# Shaping a minibinder for a Poribacteria protein

The target is the type I restriction enzyme R protein N-terminal domain-containing protein from a Poribacteria bacterium, possibly just one domain of it.

Target sequence: MQESEILSQMRQLVGEENLISSCSGEGCRVYLTDIPPERLIVDVDRLFDAHGLKSKRCDRFVLFTNLNKDSLVVVLIELKSGGFNTTDVFQQLQSSANFISDIIPRDCTTECIPILFHGKGMRKVQNTDLRRSEVLFRGEKVPIRRNNCGTQENLANVLRQAQVLS

Starting binder sequence: NKKEKKKVKQKYNFLKVKMENIEARGDIDPKVVKELFKELKLIMSGPPKDAEEQLKLLHKLFKFVVKVHEERRERENSKSSKKRKKKQ

Co-folded model of the target and the binder:
């Protein structure tokens, strides 16, 4: 299956009305510098509400293809401009991973990248807690990555460290 | 109307993909999965006016089927573990 075909399928599944042009939200700026222009950015609250889903959810999905690995990249983004609870962040990202796992075709090789963007920084205890937390996606444990709101290339730098950007 | 038809189509596509993914795993009884697909087809053949609510109910049933299967599998694994740990 060609990469553009999988993005087209995901566009239809998610619905055009739930797509947005920015990852930023409520005081947390996330830049799209160096992110492939052929991408989907999803307003997750709107998507969940459209399907009557009441579960915890993160704020944004970003979907694009990794041409080097012939895979779909699924970025799960939680935005916290102020204080936050690490357990809540984990639950929001884990629930989101479960959701997206259910709707991506099983024959589609997928790389799941959960990220917290934070505005006021993290206390040492919070950082330790998040480093120990792993999200389960299709039988694979993946780390929760972290970066600052408002920092240039903040999304791209995380994705390069995760080796999903070329 | 077209707005209602679009909502029904989105819910159908959503549930269909979830069911296909479970079918591909192959760990739930194929007869049960086949009956769920049969019900999905029946809903889409009927009046669109009723389809949205019927899809919601089928989605709940699907989730329940998966939950029961997962709980049964966990119990079987626990029994097997206890049997292996018993002293001779």
């Amino acid at each position: 299956m060609q990469e553009s075909e999988i993005l087209s399928q995901m566009r239809q599944l998610v619905g055009e009305e739930n797509l947005i042009s920015s990852c930023s939200g409520e005081g947390c700026r996330v830049y799209l510098t160096d992110i492939p222009p052929e991408r989907l950015i999803v307003d997750v609250d709107r998507l969940f509400d459209a399907h009557g889903l009441k579960s915890k959810r993160c704020d944004r999905f970003v979907l694009f293809t990794n041409l080097n690995k012939d895979s779909l990249v699924v970025v799960l983004i939680e935005l916290k401009s102020g204080g936050f609870n690490t357990t809540d962040v984990f639950q929001q990202l884990q629930s989101s991973a479960n959701f997206i796992s259910d709707i991506i075709p099983r024959d589609c090789t997928t790389e799941c990248i959960p990220i917290l963007f934070h505005g006021k920084g993290m206390r040492k205890v919070q950082n330790t807690d998040l480093r120990r937390s792993e999200v389960l996606f299709r039988g694979e444990k993946v780390p929760i990555r972290r970066n600052n709101c408002g920092t240039q290339e903040n999304l791209a730098n995380v994705l390069r460290q995760a080796q999903v950007l070329s | 109307n077209k707005k209602e038809k679009k909502k029904v189509k989105q819910k159908y596509n959503f549930l269909k993909v979830k069911m296909e993914n479970i079918e591909a795993r192959g760990d739930i009884d194929p007869k049960v999965v086949k009956e769920l697909f049969k019900e999905l087809k029946l809903i889409m053949s009927g009046p669109p006016k009723d389809a949205e609510e019927q899809l919601k109910l089928l989605h709940k049933l699907f989730k329940f089927v998966v939950k029961v299967h997962e709980e049964r599998r966990e119990r079987e694994n626990s029994k097997s573990s206890k049997k292996r740990k018993k002293k001779q």

All structures and binding changes here are computational predictions, unconfirmed by measurement.

## Helix 1, from target His51 to Asp102

Round 1 edits the binder's Phe14 to Asp, Arg25 to Ala and Lys63 to Thr. Checked in silico, this looks like a downgrade, so the starting design remains the reference. There, Phe14 rests against target His51, Phe99 and Ile103, Arg25 against target Arg106, and Lys63 grazes target Leu53. The variant cannot be placed reliably. A charge in a largely hydrophobic patch may be costly, but the edits cannot be separated.

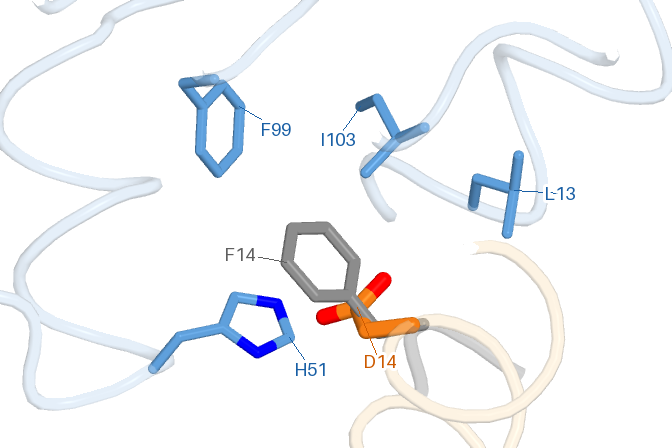
Phe14 to Asp, overlaid on the earlier pose near target His51, Phe99 and Ile103, with the old side chain gray, the new orange and target residues blue. Throughout, dashed lines are the polar contacts of just the one model drawn; only those that persist from model to model count as bonds in the text.

Round 2 changes Lys6 to Leu, Phe14 to Leu and Val17 to His. The prediction is that this hurts binding, and the reference stays. Again no dependable pose emerges. Lys6 only brushes target Glu17, whereas Phe14 and Val17 both lean on target Ile103. A larger, polar histidine may fit poorly in valine's place.

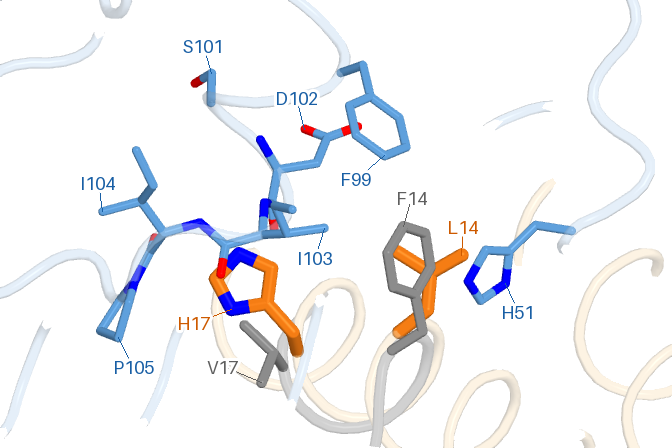
Phe14 to Leu and Val17 to His, overlaid on the earlier pose near target His51, Phe99 and Ile103.

Round 3 changes Lys18 to Met and Ile22 to Phe. The expected effect on affinity is beneficial, and this becomes the reference. Lys18 lay against target Asp102 and Ile103; Met18 keeps the Asp102 contact, and Phe22 adds one that isoleucine lacked. The pose shifts, bringing hydrogen bonds from binder Lys11 to target His51 and from binder Arg25 to target Ser101. The gain may owe as much to this reseating as to either side chain's own contacts.

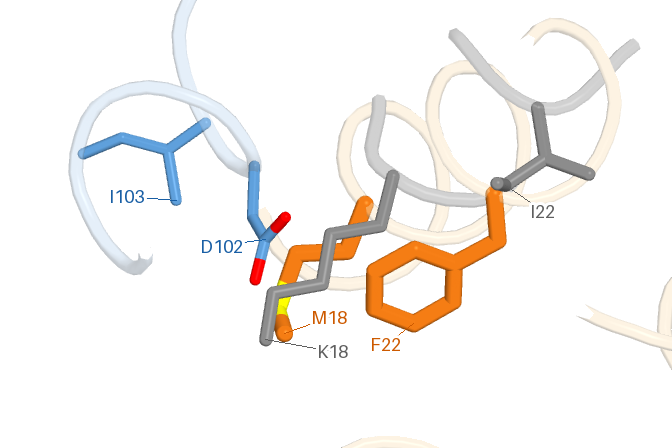
Lys18 to Met and Ile22 to Phe, with target Asp102 and Ile103.

Round 4 tries Phe22 to His, Arg25 to Tyr and Val66 to Pro. In silico, this looks like a major downgrade, and it is dropped. The variant's placement is uncertain. In the reference, Phe22 touches target Asp102, Arg25 forms a salt bridge with it and hydrogen-bonds to target Ser101, and Val66 meets target Leu53. Tyrosine cannot make that salt bridge, and proline, lacking a backbone NH, may disrupt helix 3.

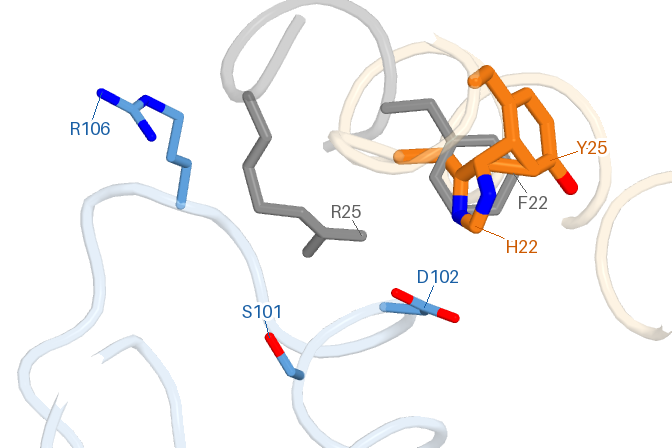
Arg25 to Tyr and Phe22 to His, overlaid on the earlier pose near target Ser101, Asp102 and Arg106.

## Around target Leu13 and His51

Round 5 changes Phe14 to Val and Gln88 to Asn. Modelling suggests this helps binding greatly, and both edits join the reference. Val14 keeps phenylalanine's contacts with target Leu13 and His51 but gives up Phe99 and Ile103. Binder Gln10 moves its hydrogen bond from the backbone of target Val14 to that of target Leu13, and Arg25 lets go of target Ser101. Residue 88 has no steady contact before or after, so a plausible, untested reading is that compact valine lets the helix settle better.

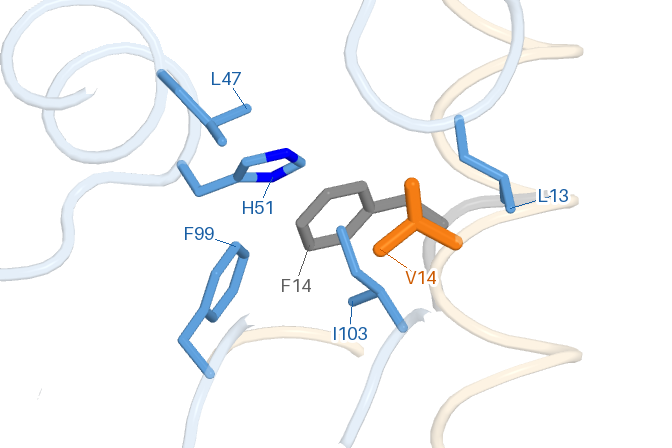
Phe14 to Val, with target Leu13, His51, Phe99 and Ile103.

Round 6 changes Asn13 to Leu, Lys63 to His and Lys85 to Arg. The predicted effect on affinity is favorable, making this the reference. Where asparagine only skimmed target Leu13, the binder's new leucine nestles against it and target Gln12. On helix 3, His63 trades lysine's hydrogen bond to the target Gly52 backbone for one to the His51 backbone, and rests on Gly52. Binder Val66 loses target Leu53, and residue 85 stays out of contact. Added hydrophobic burial and a better-fitting histidine could both contribute.

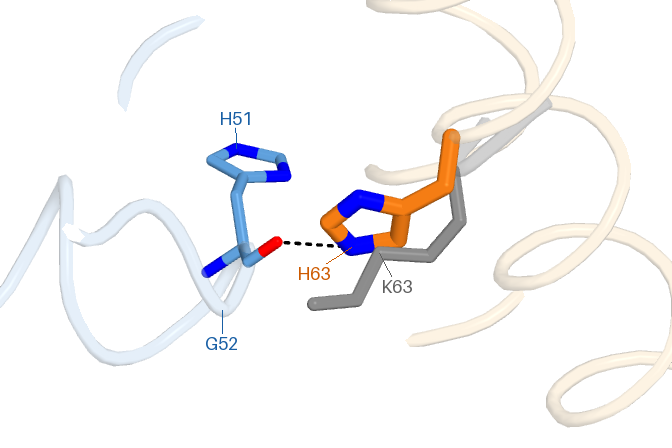
Lys63 to His, with target His51 and Gly52.

## The middle of helix 1 and the binder's loops

Round 7 tries Glu20 to Asp and Lys86 to Ile. Computationally, it looks like a wash, and the reference stays. Asp20 forms a salt bridge with target Arg106 that glutamate did not, and binder Asn21 gains a hydrogen bond to target Arg138, but Val17 loses target Pro105. Residue 86, in the tail, makes no lasting contact either way. Salt bridges compete with water, which may explain the lack of return.

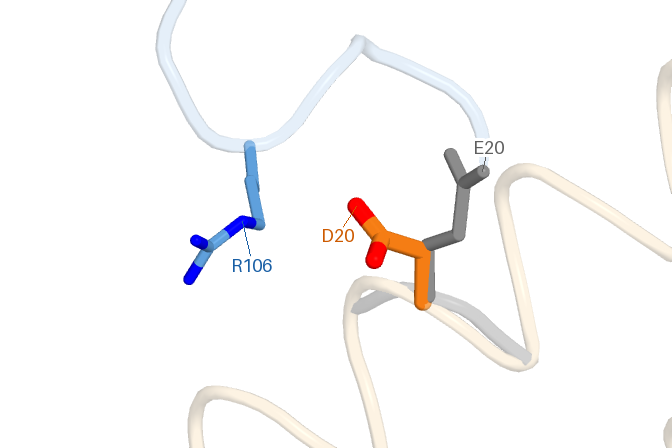
Glu20 to Asp, with target Arg106.

Round 8 pairs Pro48 to Gly with Lys86 to Ile. This is predicted to hurt binding badly and is not kept. Neither loop position holds the target, before or after. Yet binder Val17 loses target Pro105, and Phe22 and Arg25 lose target Asp102, while Asn21 gains a bond to the target Ser101 backbone. Since Ile86 was tolerated in round 7, suspicion falls on Gly48: replacing rigid proline may loosen the scaffold.

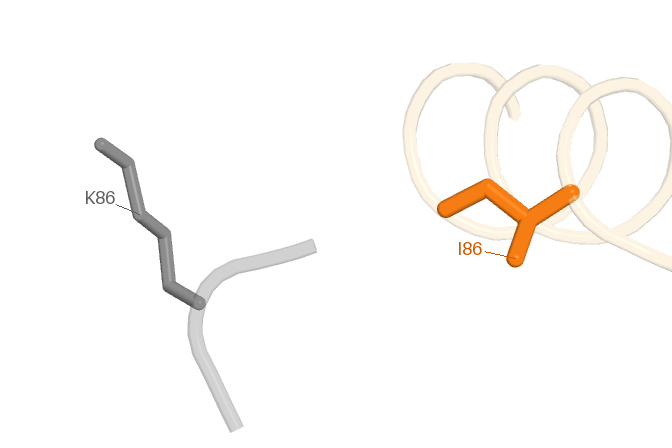
Lys86 to Ile, with the old binder laid onto the new pose and no target residue close enough to draw.

Round 9 combines Val17 to Thr with Lys86 to Ile. No effect on affinity is expected, so the reference holds. Valine touches target Leu13, Ile103 and Pro105; threonine keeps only Ile103. Their similar branched shapes suggest that size matters more here than strict hydrophobicity.

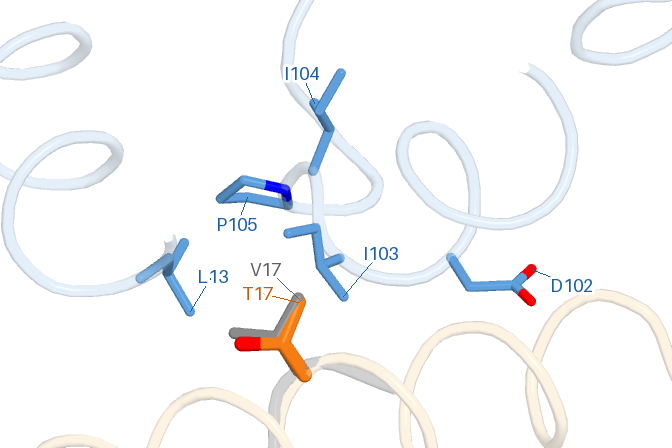
Val17 to Thr, with target Leu13, Ile103 and Pro105.

## Helix 1 at the target Leu13 backbone

Round 10 changes Gln10 to Ser, Glu20 to Asp and Lys86 to Ile. The in silico check shows a steep downgrade, and the edits are discarded. No trustworthy pose is found. The last two edits together were neutral in round 7, which points to Ser10, at least in this combination. Serine may be too short to replace glutamine's hydrogen bond to the target Leu13 backbone.

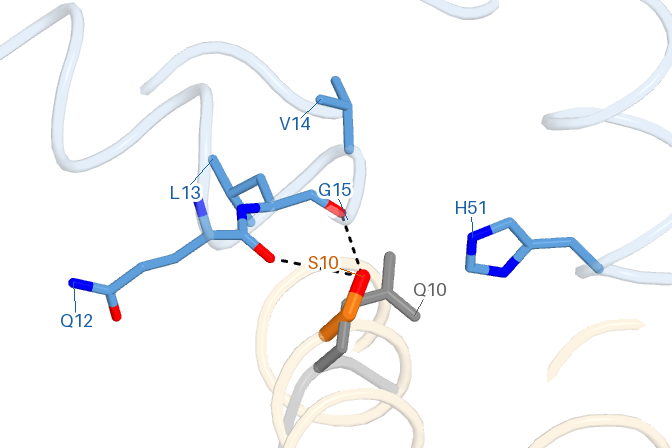
Gln10 to Ser, with target Gln12, Leu13, Val14 and Gly15.

Round 11 tries Gln10 to Ser, Lys86 to Ile and Lys87 to Arg. By prediction, binding suffers severely, and the reference stands. The pose is again unresolved. Neither tail lysine has a steady target contact in the reference, so this strengthens the inference that position 10 needs more reach than serine offers.

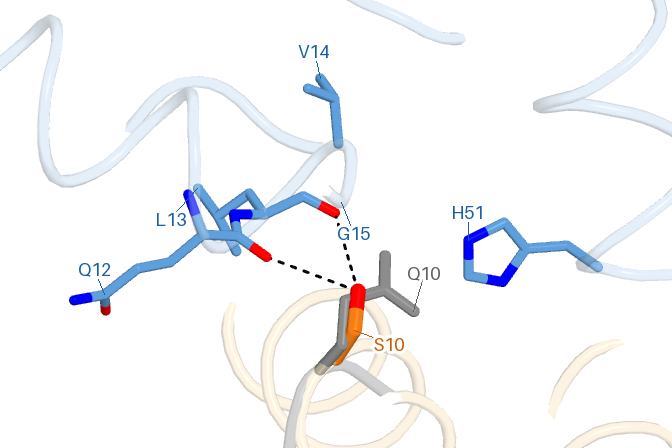
Gln10 to Ser, with target Gln12, Leu13 and His51.

## Along the binding face of helix 1

Round 12 changes Phe22 to Trp and Arg25 to Phe. The computed effect on affinity is strongly detrimental, and neither is kept. Both old residues engaged target Asp102; neither new one holds the target. The pose shifts, and binder Val14 loses target His51. Added aromatic bulk without a positive charge seems ill suited to this acidic spot.

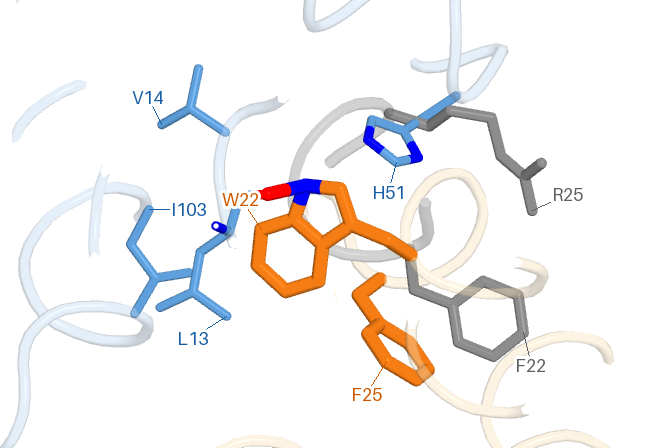
Arg25 to Phe and Phe22 to Trp, with the old binder laid onto the new pose, shown with target Leu13, His51 and Ile103.

Round 13 tries Val14 to Tyr, Met18 to Ile and Asn21 to Phe. In silico, it looks like a large downgrade and is set aside. The variant has no reliable placement. In the reference, Asn21 hydrogen-bonds to the backbone of target Asp102, Ile104 and Arg106, which a phenyl ring cannot do. Tyr14 also restores bulk where valine meets target Leu13 and His51, and Ile18 may alter methionine's fit against target Asp102 and Ile103.

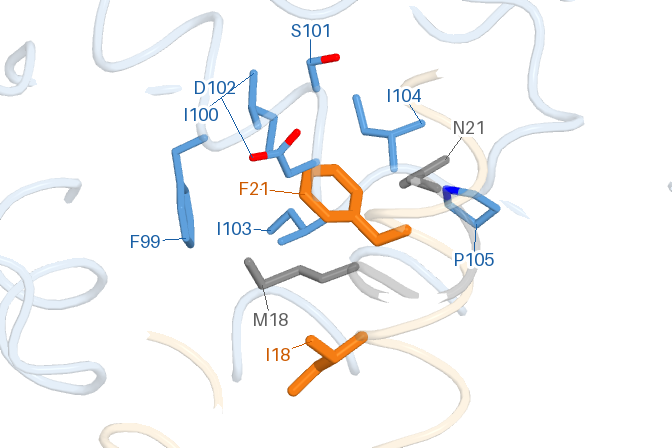
Asn21 to Phe and Met18 to Ile, overlaid on the earlier pose near target Asp102, Ile103 and Ile104.

Round 14 changes Lys11 to Gly and Leu13 to Tyr. The model suggests serious harm to binding, so the reference stays. Glycine loses lysine's hydrogen bond to target His51, scarcely reaches it, and may weaken the helix. Tyr13 keeps leucine's contacts and adds a hydrogen bond to target Gln12, whose backbone binder Gln10 now binds. Binder His59 engages target Ala50 and Gly52, but His63 loses target His51 and Gly52, and Val17 loses target Pro105. The new bonds apparently cannot make up for the loosened grip on His51.

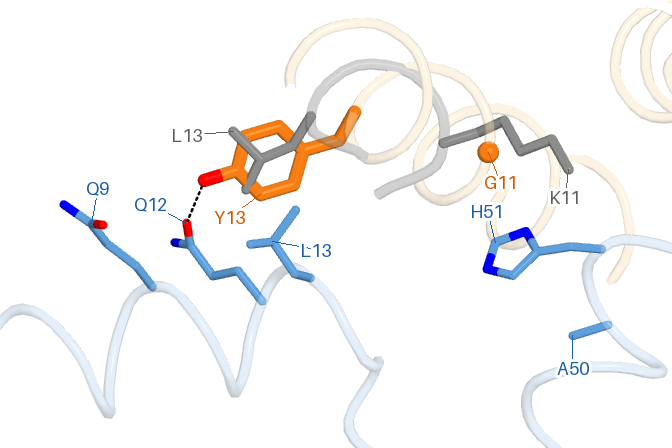
Leu13 to Tyr and Lys11 to Gly, with target Gln12, Leu13 and His51.

## Polar contacts at the ends of the interface

Round 15 changes Asn21 to His and Arg25 to Glu. The expected effect on affinity is nil, and the reference is retained. Like asparagine, His21 hydrogen-bonds to target backbone, now at Ser101 and Ile104. Glu25 forfeits the salt bridge to target Asp102 and merely grazes Arg106. Binder Phe22 also leaves Asp102, but His69 hydrogen-bonds to it, and Gln10 gains the target Val14 backbone. These replacements may offset the losses.

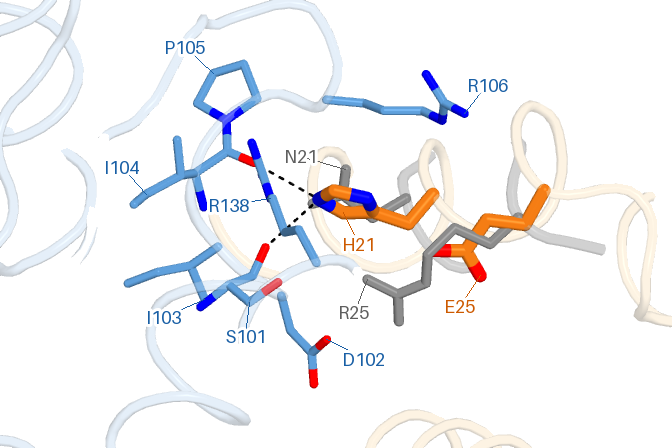
Asn21 to His and Arg25 to Glu, with target Ser101, Asp102, Ile104 and Arg106.

Round 16 tries Gln10 to Asn and His63 to Met. Checked computationally, this comes out about even and is not adopted. Asn10 hydrogen-bonds to target Gln12 instead of the Leu13 backbone. Met63 exchanges histidine's contacts with target His51 and Gly52 for hydrophobic contact with Leu53. Each position finds another partner, which may explain the tie.

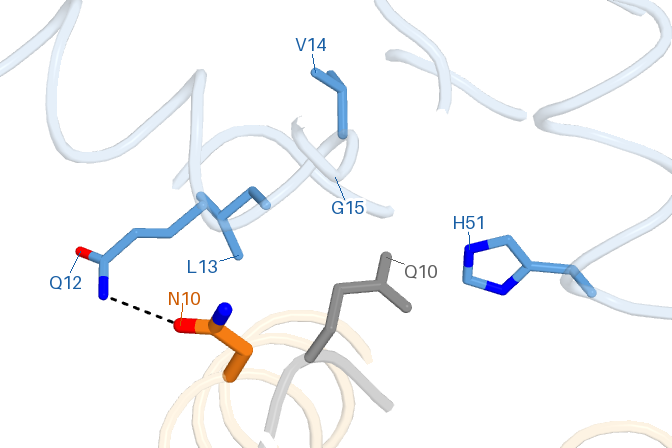
Gln10 to Asn, with target Gln12 and Leu13.

Round 17 changes Asn21 to Phe and Arg25 to Asp. The prediction is that binding is badly hurt, and the reference holds. No credible pose results. Asp25 cannot keep the salt bridge to target Asp102, but an acid was tolerated here alongside His21. The likelier cause is Phe21, shared with round 13, which cannot hydrogen-bond to the target backbone.

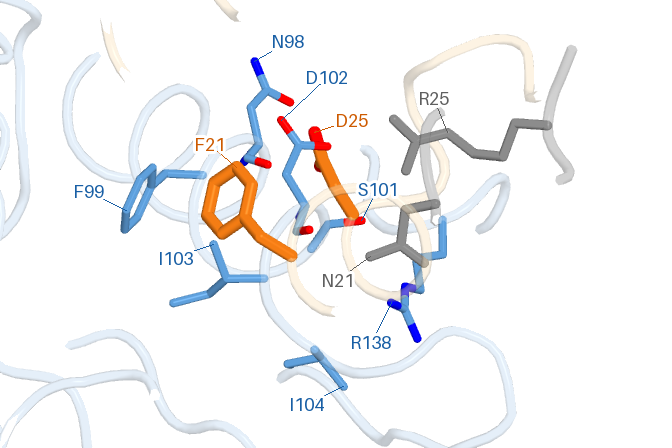
Asn21 to Phe and Arg25 to Asp, overlaid on the earlier pose near target Ser101, Asp102 and Ile104.

Round 18 changes Phe22 to Lys and Ala24 to Asp. The modelled effect on affinity is detrimental, and the reference stays. Lys22 replaces the ring's contact with a salt bridge to target Asp102, and Asp24 adds one to target Arg106, which alanine simply touched. However, binder Asp27 now lies close to the like-charged Asp102, and Val17 loses target Pro105. Repulsion and lost packing may outweigh the new charge pairs.

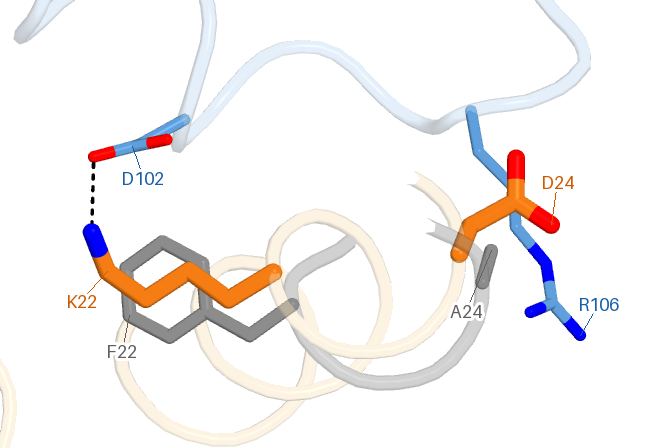
Ala24 to Asp and Phe22 to Lys, with target Asp102 and Arg106.

## What this target wants

The best design is the reference from round 6, carrying Leu13, Val14, Met18, Phe22, His63, Arg85 and Asn88. It is predicted to bind far better than the start, with a confidently modelled interface.

Final binder sequence: NKKEKKKVKQKYLVLKVMMENFEARGDIDPKVVKELFKELKLIMSGPPKDAEEQLKLLHKLFHFVVKVHEERRERENSKSSKKRRKKN

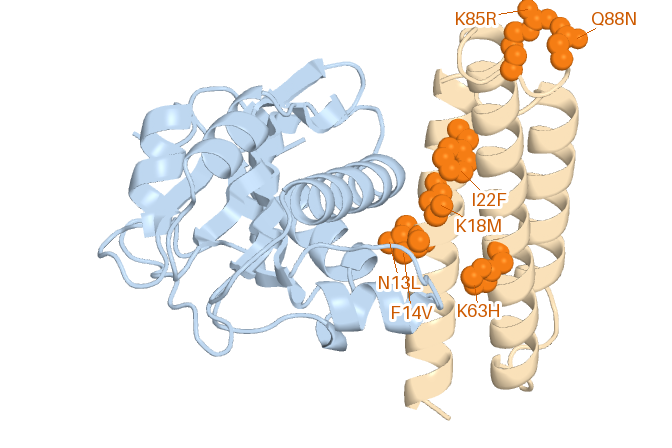
The final complex, with the target pale blue, the binder pale orange and side chains that differ from the start as orange spheres.

The predictions favor a helix 1 with modest hydrophobic side chains: leucine at binder position 13, valine at 14, valine or threonine at 17 and methionine at 18, together covering target Leu13, His51 and Ile103. Polar residues flank them: an amide at 10 for target Leu13 or Gln12, lysine at 11 for target His51, and asparagine or histidine at 21 for the backbone around target Ile104. Phe22 and Arg25 suit target Asp102, though their contacts appear replaceable, and Ala24 sits against target Arg106. From helix 3, Phe62 and His63 cover target His51 to Leu53, with methionine an apparent alternative at 63.

Most edits were tested in groups, so the cautions are inferences. The predictions disfavor serine at binder position 10, glycine at 11 or 48, large rings at 14, phenylalanine at 21, extra aromatic bulk at 22 and 25, and proline in helix 3. They also give no reason to add salt bridges at the expense of close packing.